# Editing a minibinder against a Portibacter lacus N-acetyltransferase

The starting design was a 75-residue minibinder that rested its four strands and their loops against the target, an N-acetyltransferase from Portibacter lacus (possibly a single domain of it).

Starting design: MKYRAYIFEEDEPYLAFSSDSLEEIVKKLEEALKDEEDKPSVVIKKKDGKMAKVIIEDPKDIPKELKKLVKKLEE

Target: MMQEGYLFFSERLGFRLWKETDLKIYTELSSDPEVMRFFPQEFWLDERSAKLSISGFQKHYREYGFTYFAVDKLDTADFIGFIGVKTISYDAFFAPAVDIGWRLHKDFWGNGYATEGAKRTLAWFFENFDLDRIVSMTPEKNIPSENVMIKIGMNKIETFNHPLLVTEDPLSKHVLYEIKK

Structure prediction before any mutation:
Amino acid sequence: MMQEGYLFFSERLGFRLWKETDLKIYTELSSDPEVMRFFPQEFWLDERSAKLSISGFQKHYREYGFTYFAVDKLDTADFIGFIGVKTISYDAFFAPAVDIGWRLHKDFWGNGYATEGAKRTLAWFFENFDLDRIVSMTPEKNIPSENVMIKIGMNKIETFNHPLLVTEDPLSKHVLYEIKK
Amino acid sequence: MKYRAYIFEEDEPYLAFSSDSLEEIVKKLEEALKDEEDKPSVVIKKKDGKMAKVIIEDPKDIPKELKKLVKKLEE
């Protein structure tokens, strides 16, 4: 049996619930300036914050049946980061909504994993849940993440200033993308 | 403004506000957090970029933990 606690698979990736052993790598990638450069530093994680973040992902799964899932490479079983869907936690004109997001360790960039995993996640979500749209957003400057949104078939809806950031913050202006079933 | 505060629930940010008065920041934080059942955390950032964070394990400790946060910020 190839089941190692994976809920679903793409060609190269397995999607699973979080484990305590993920904390070390998750802390590393979520405090890495290269990974986190499009997030204000007040949102970067240390070990305690990363532990709370994982707890939040687990709680979201228990409540909704979906979350930002831990992702492994199937061939090596290496944990590479997260890809998944979550409800929006703040007030915004597009809320209530489910977003799709990803954050991968930089050692795994350049392989198309975010695109592959996000495509599979959209299919899994629409197959298993009776909701008909997903959004995604990122700072305008985050071209790599915007390119993933385009590649997985999402459409640009508009730009906006993120409601949690001051307008003067260089990361405030975001692109909003949407996909409907 | 001189100060901006962020409130997180399970390290997911959901509320933010600004003020020139640290006293007003603390008052708004206490009001926003009083009914929280989860482990909230709070960041306060100054205009110069200095910031401090606290994780509140028990809601009874909110006033005490916010005092610690202010002290860290002023160090």

All structures and binding outcomes here were predicted by computation, and none was measured in an assay.

The binder's Y6, F8 and P13 gathered around target F43, while its P13 and A16 met target L164. An acidic binder loop, E9 to E12, reached the target's S49–K59 helical stretch and S89. Binder K45, D38 and E57 formed salt bridges with target E42, K59 and R48, respectively.

At each step, a script edited the working design, meaning the best binder so far, and the variant was compared with it.

## 1. E to T at position 10, A to I at position 16

Against the starting design, this variant lost heavily on predicted affinity. Binder loop residue E10 had hydrogen-bonded to target S55 and touched G56, while A16, on strand 2, had met target L164. The variant could not be placed reliably, and either edit might have been responsible. Both were dropped.

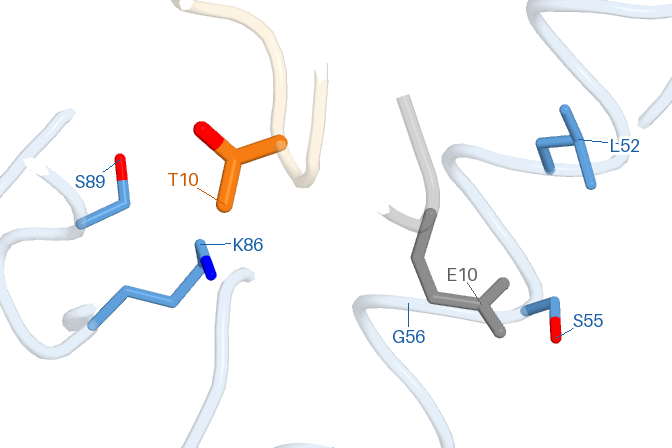
Position 10, E (gray) to T (orange), overlaid on the earlier pose near target S55 and G56 (blue). Here and below, any dashes link polar atoms that lie close in one sampled model; the text goes by what most predictions agree on, which may be fewer bonds.

## 2. F to Q at position 8, E to I at position 10

The binder bearing these edits was predicted to engage the target far less tightly, and neither was kept. F8, on strand 1, had leaned against target F43. Glutamine may have been a poor substitute for that ring, or branched isoleucine may have hindered the loop, but no dependable pose emerged to settle the question.

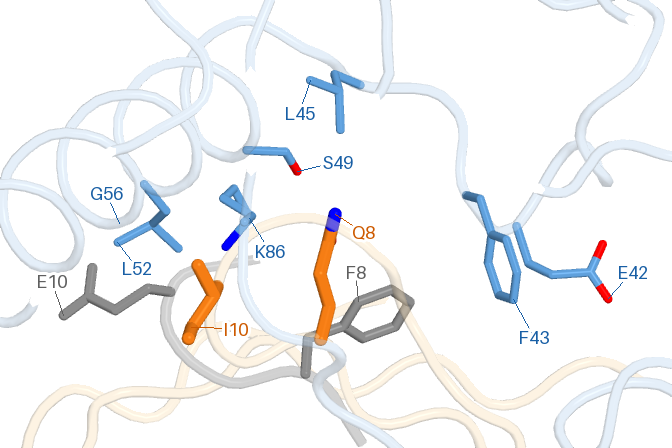
F to Q at position 8 and E to I at position 10, overlaid on the earlier pose near target F43 and G56.

## 3. A to F at position 16

This was probably a much worse binder, according to the prediction, and it was discarded. No convincing pose was found. Alanine's methyl group had already reached target L164, so there was plausibly no room for a ring. Crowding could also account for step 1.

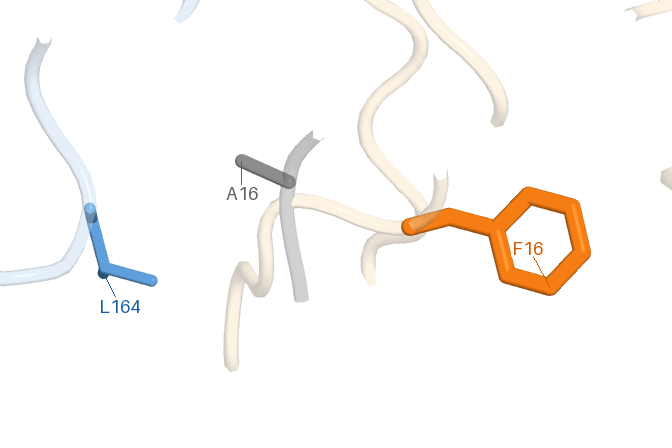
A to F at position 16, beside target L164.

## 4. E to M at position 10

Predicted affinity improved, and this became the working design. M10 gave up the hydrogen bond to target S55 but lay against G56, F57 and H60, a patch that seemed to suit a long, flexible, nonpolar side chain. Binder D11 left target S49 and L52 for Y26 and L45, and binder E9 gained a hydrogen bond to target S89.

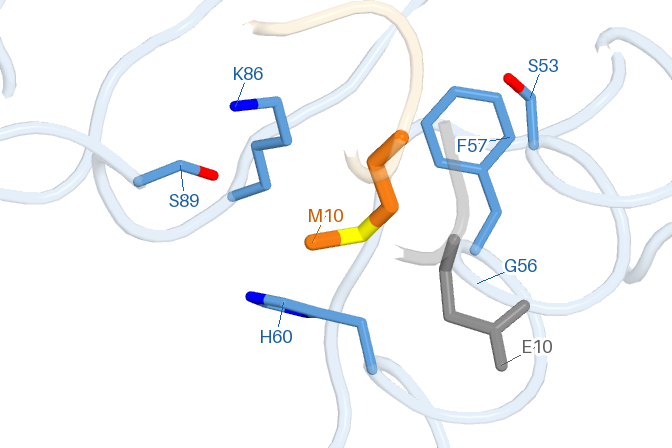
E to M at position 10 near target G56, F57 and H60, with the old binder overlaid on the new pose.

## 5. E to D at position 9

Modelled binding was on par with that of the working design, which stayed in place. The shorter acid only grazed target S89, where E9 had made a hydrogen bond, suggesting that this bond contributed little.

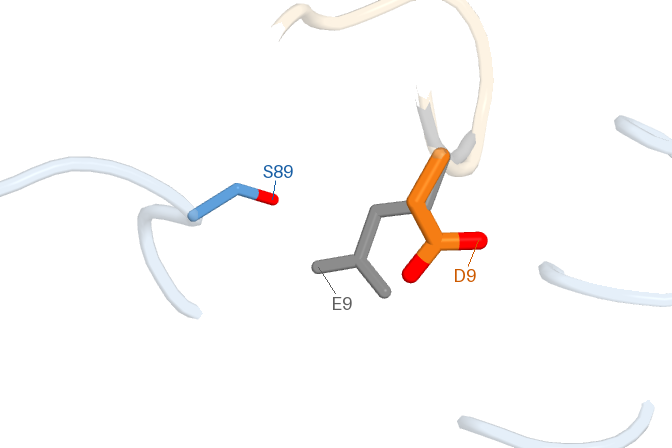
E to D at position 9, beside target S89.

## 6. E to Q at position 12

The variant tied on predicted affinity and was not adopted. Binder loop residue E12 had formed a salt bridge with target K86 and hydrogen bonds with S89, but also sat near the like-charged D99. Q12 merely brushed target K86 and Y90. Losing attraction and repulsion together may have evened out.

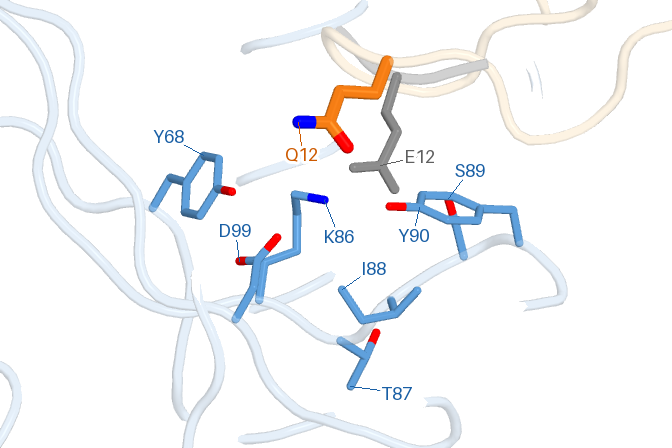
E to Q at position 12, near target K86, S89, Y90 and D99.

## 7. Y to F at position 6, K to R at position 45

This binder was expected to hold the target about as tightly as the working design, so neither edit stayed. On strand 1, F6 lost the hydrogen bond to target E42, kept its ring against E42 and F43, and reached L165. On strand 3, R45 preserved the salt bridge to E42. Binder R4 turned from target L164 and V166 toward E42 and D169.

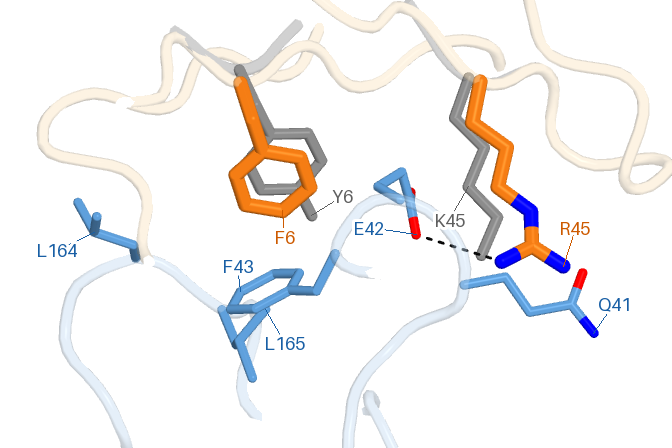
Y to F at position 6 and K to R at position 45, near target E42, F43 and L165.

## 8. D to V at position 11, S to A at position 41

The prediction marked this as probably a far worse binder, and both edits were dropped. The variant had no trustworthy pose. Binder D11 had hydrogen-bonded to target Y26 and S53 and paired with R103, whereas S41, on strand 3, had only skimmed target S49 and L52. Losing the acid seemed the likelier cause, though it was not tested alone.

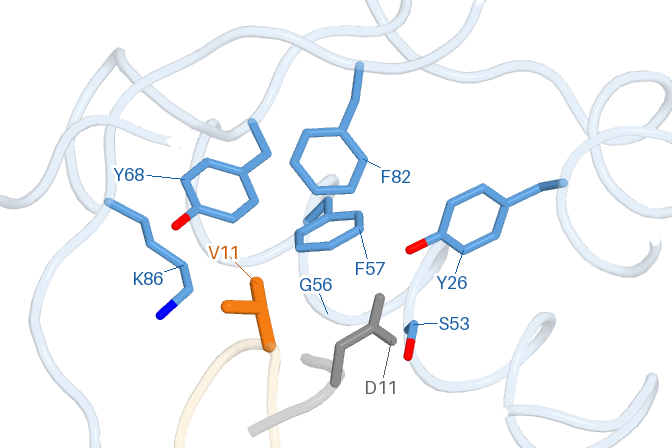
D to V at position 11, overlaid on the earlier pose near target Y26, S53 and K86.

## 9. K to F at position 39

Computed affinity held steady, and the edit was not kept. Binder loop residue K39 had scarcely reached target L52. The ring made fuller contact with that leucine, but to no evident benefit.

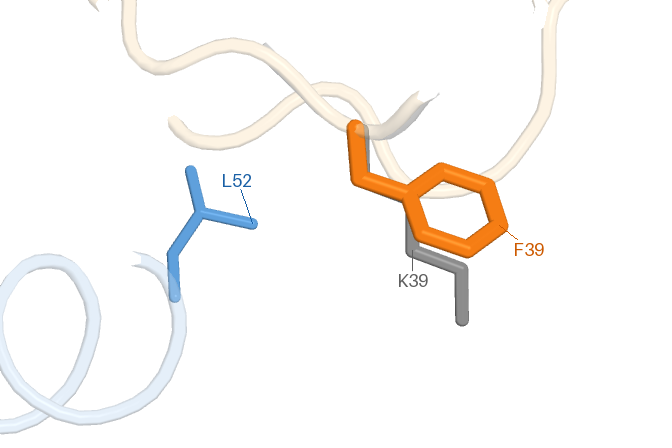
K to F at position 39, beside target L52.

## 10. K to L at position 53

Predicted binding was worse than that of the working design, and lysine stayed. From strand 4, K53 had hydrogen-bonded to target S49 and the backbone of W44. Leucine, shorter and without a side-chain donor, made no lasting contact, which likely explained the decline. Binder E9 and D11 also lost hydrogen bonds.

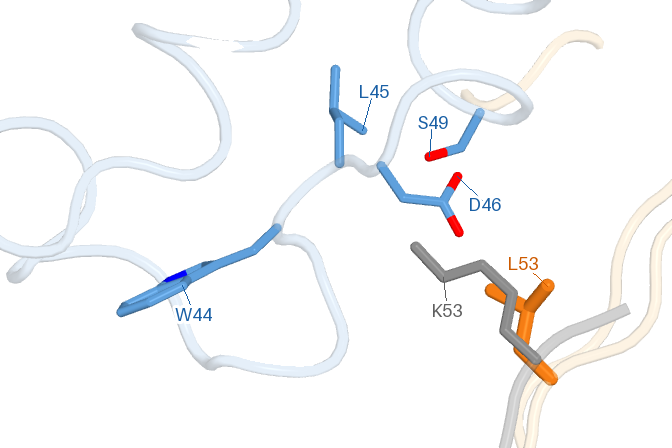
K to L at position 53, near target W44 and S49.

## 11. E to Q at position 9

This variant won on predicted affinity and became the working design. Like D9 earlier, Q9 only grazed target S89, so removing the charge may have been what helped. The loop resettled: the backbone of binder M10 hydrogen-bonded to target S53, and binder D11 traded target Y26 and L45 for F57 and Y68.

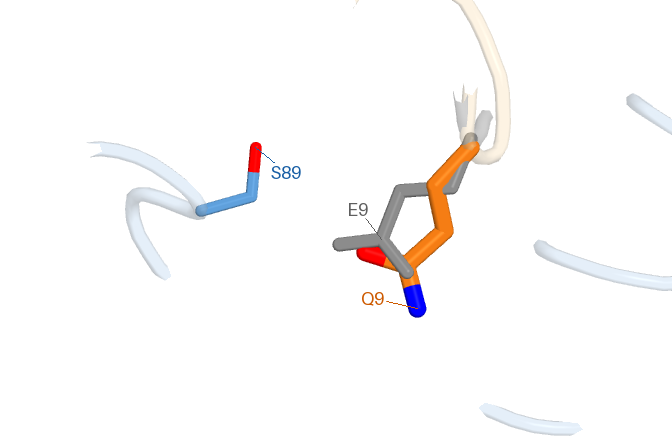
E to Q at position 9, beside target S89.

## 12. Y to W at position 6, I to L at position 25

With these edits, the binder was modelled to engage about as tightly as before, and neither was carried forward. W6 stayed against target E42 and F43 but moved its hydrogen bond from E42 to the backbone of L164. Binder M10 slipped off target F57 and H60. Position 25, in helix 1, had no steady target contact with either residue.

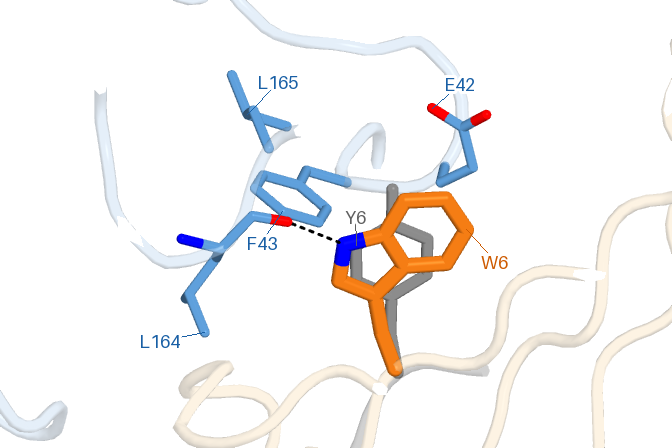
Y to W at position 6, near target E42, F43 and L164.

## 13. Y to F at position 14

The change was probably neutral for predicted binding and was set aside. Both rings lay against target S89 from strand 2, so the hydroxyl appeared dispensable.

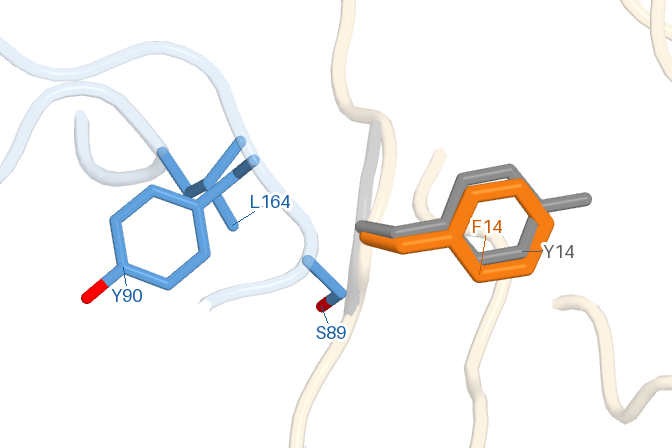
Y to F at position 14, near target S89 and Y90.

## 14. Y to R at position 14

Predicted affinity was retained without a gain, and tyrosine stayed. Arginine also rested against target S89, and binder E12 gained a hydrogen bond to that serine's backbone. The position apparently did not need a ring.

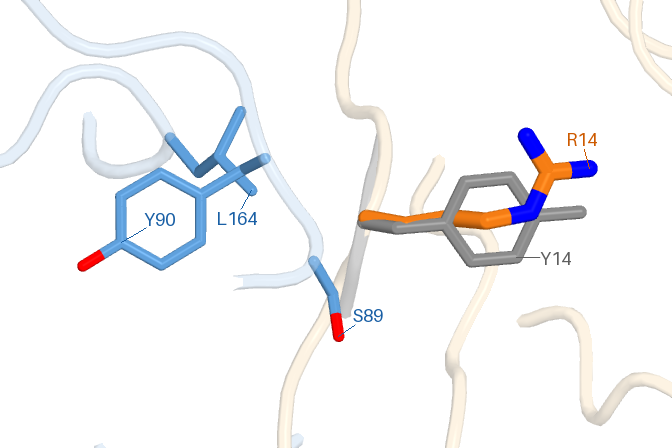
Y to R at position 14, near target S89 and Y90.

## 15. D to N at position 38

Computed binding matched that of the working design, which was left unchanged. This loop position still touched target K59 but lost its salt bridge, suggesting that the charge pairing added little.

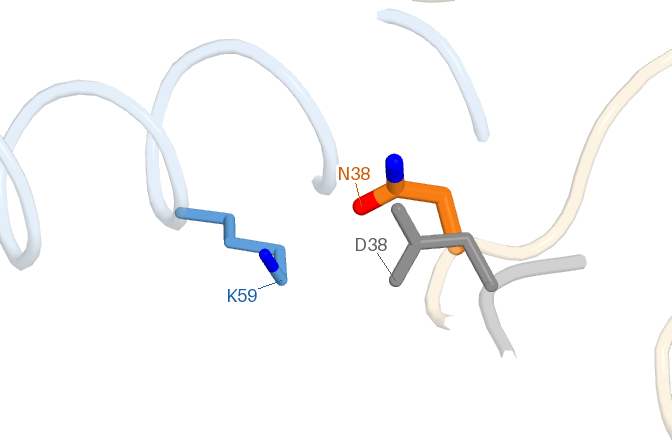
D to N at position 38, beside target K59.

## 16. K to A at position 46

The variant drew level on predicted affinity and was not taken up. Neither residue at this strand 3 position made steady contact with the target, so trimming it plausibly left the interface alone.

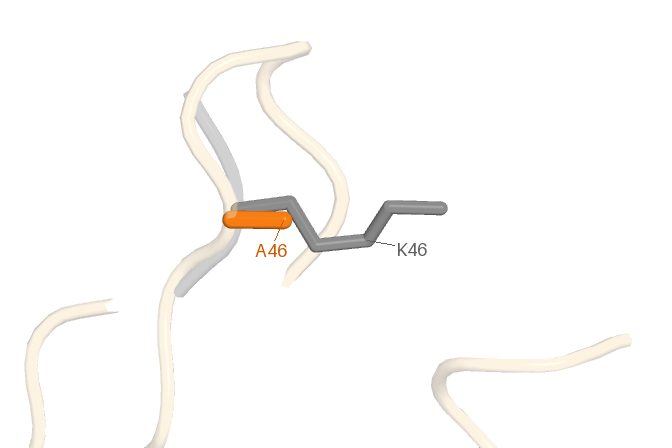
K to A at position 46, with no target residue close enough to draw.

## 17. K to P at position 39, P to V at position 40

The binder bearing this pair was predicted to engage more tightly, and both edits were kept. P39 touched target L52 more lightly than lysine had, and V40, on strand 3, just reached it. These contacts did not explain the gain. Shifting the proline may have altered the backbone, but neither edit was tested alone.

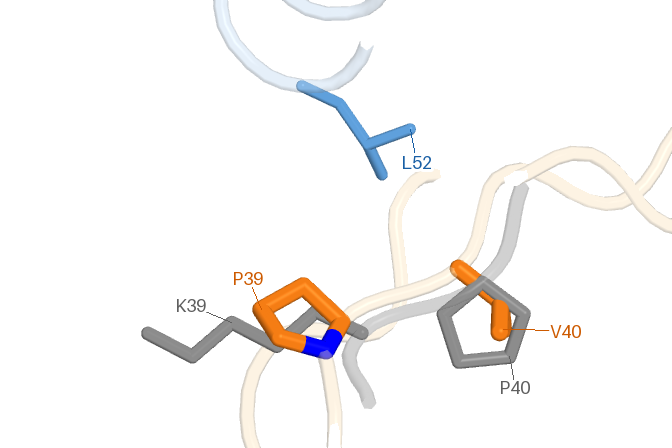
K to P at position 39 and P to V at position 40, beside target L52.

## The final design

The best design overall carried Q9, M10, P39 and V40. It had a confidently modelled interface and was predicted to bind far better than the starting design.

Final design: MKYRAYIFQMDEPYLAFSSDSLEEIVKKLEEALKDEEDPVSVVIKKKDGKMAKVIIEDPKDIPKELKKLVKKLEE

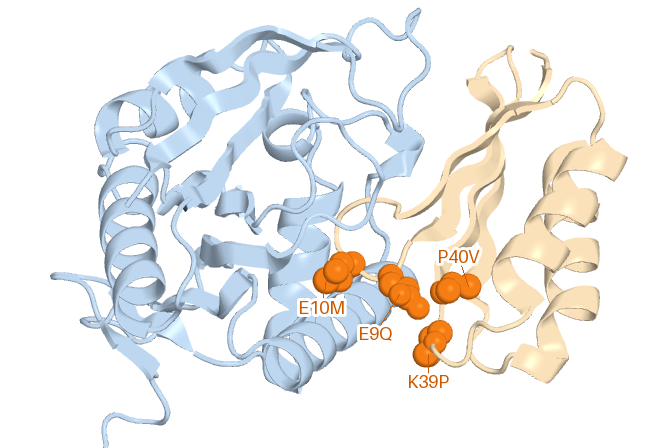
The final complex, with the target pale blue, the binder pale orange and side chains that differ from the start as orange spheres.

## What this target wants

In the binder's first loop, the predictions favored neutral glutamine at position 9 and methionine at 10, reaching target G56, F57 and H60. Binder D11, which ended beside target F57 and Y68 and paired with K86, seemed worth preserving. The predictions also favored a small residue at position 16 against target L164, and a long hydrogen-bond donor at 53 for target W44 and S49. P39 and V40 were supported only as a pair.

Aromatics at binder positions 6 and 8 covered target F43, and a positive residue at 45 paired with target E42. Binder R4, P13, M51, I55 and E57 also lined the interface but were never edited. Positions 12, 14, 38 and 46 tolerated the changes tried.

The clearest things to avoid were a bulky ring at position 16 and leucine at 53. Threonine or isoleucine at 10, glutamine at 8 and valine at 11 were also suspect, although each appeared only alongside a second edit.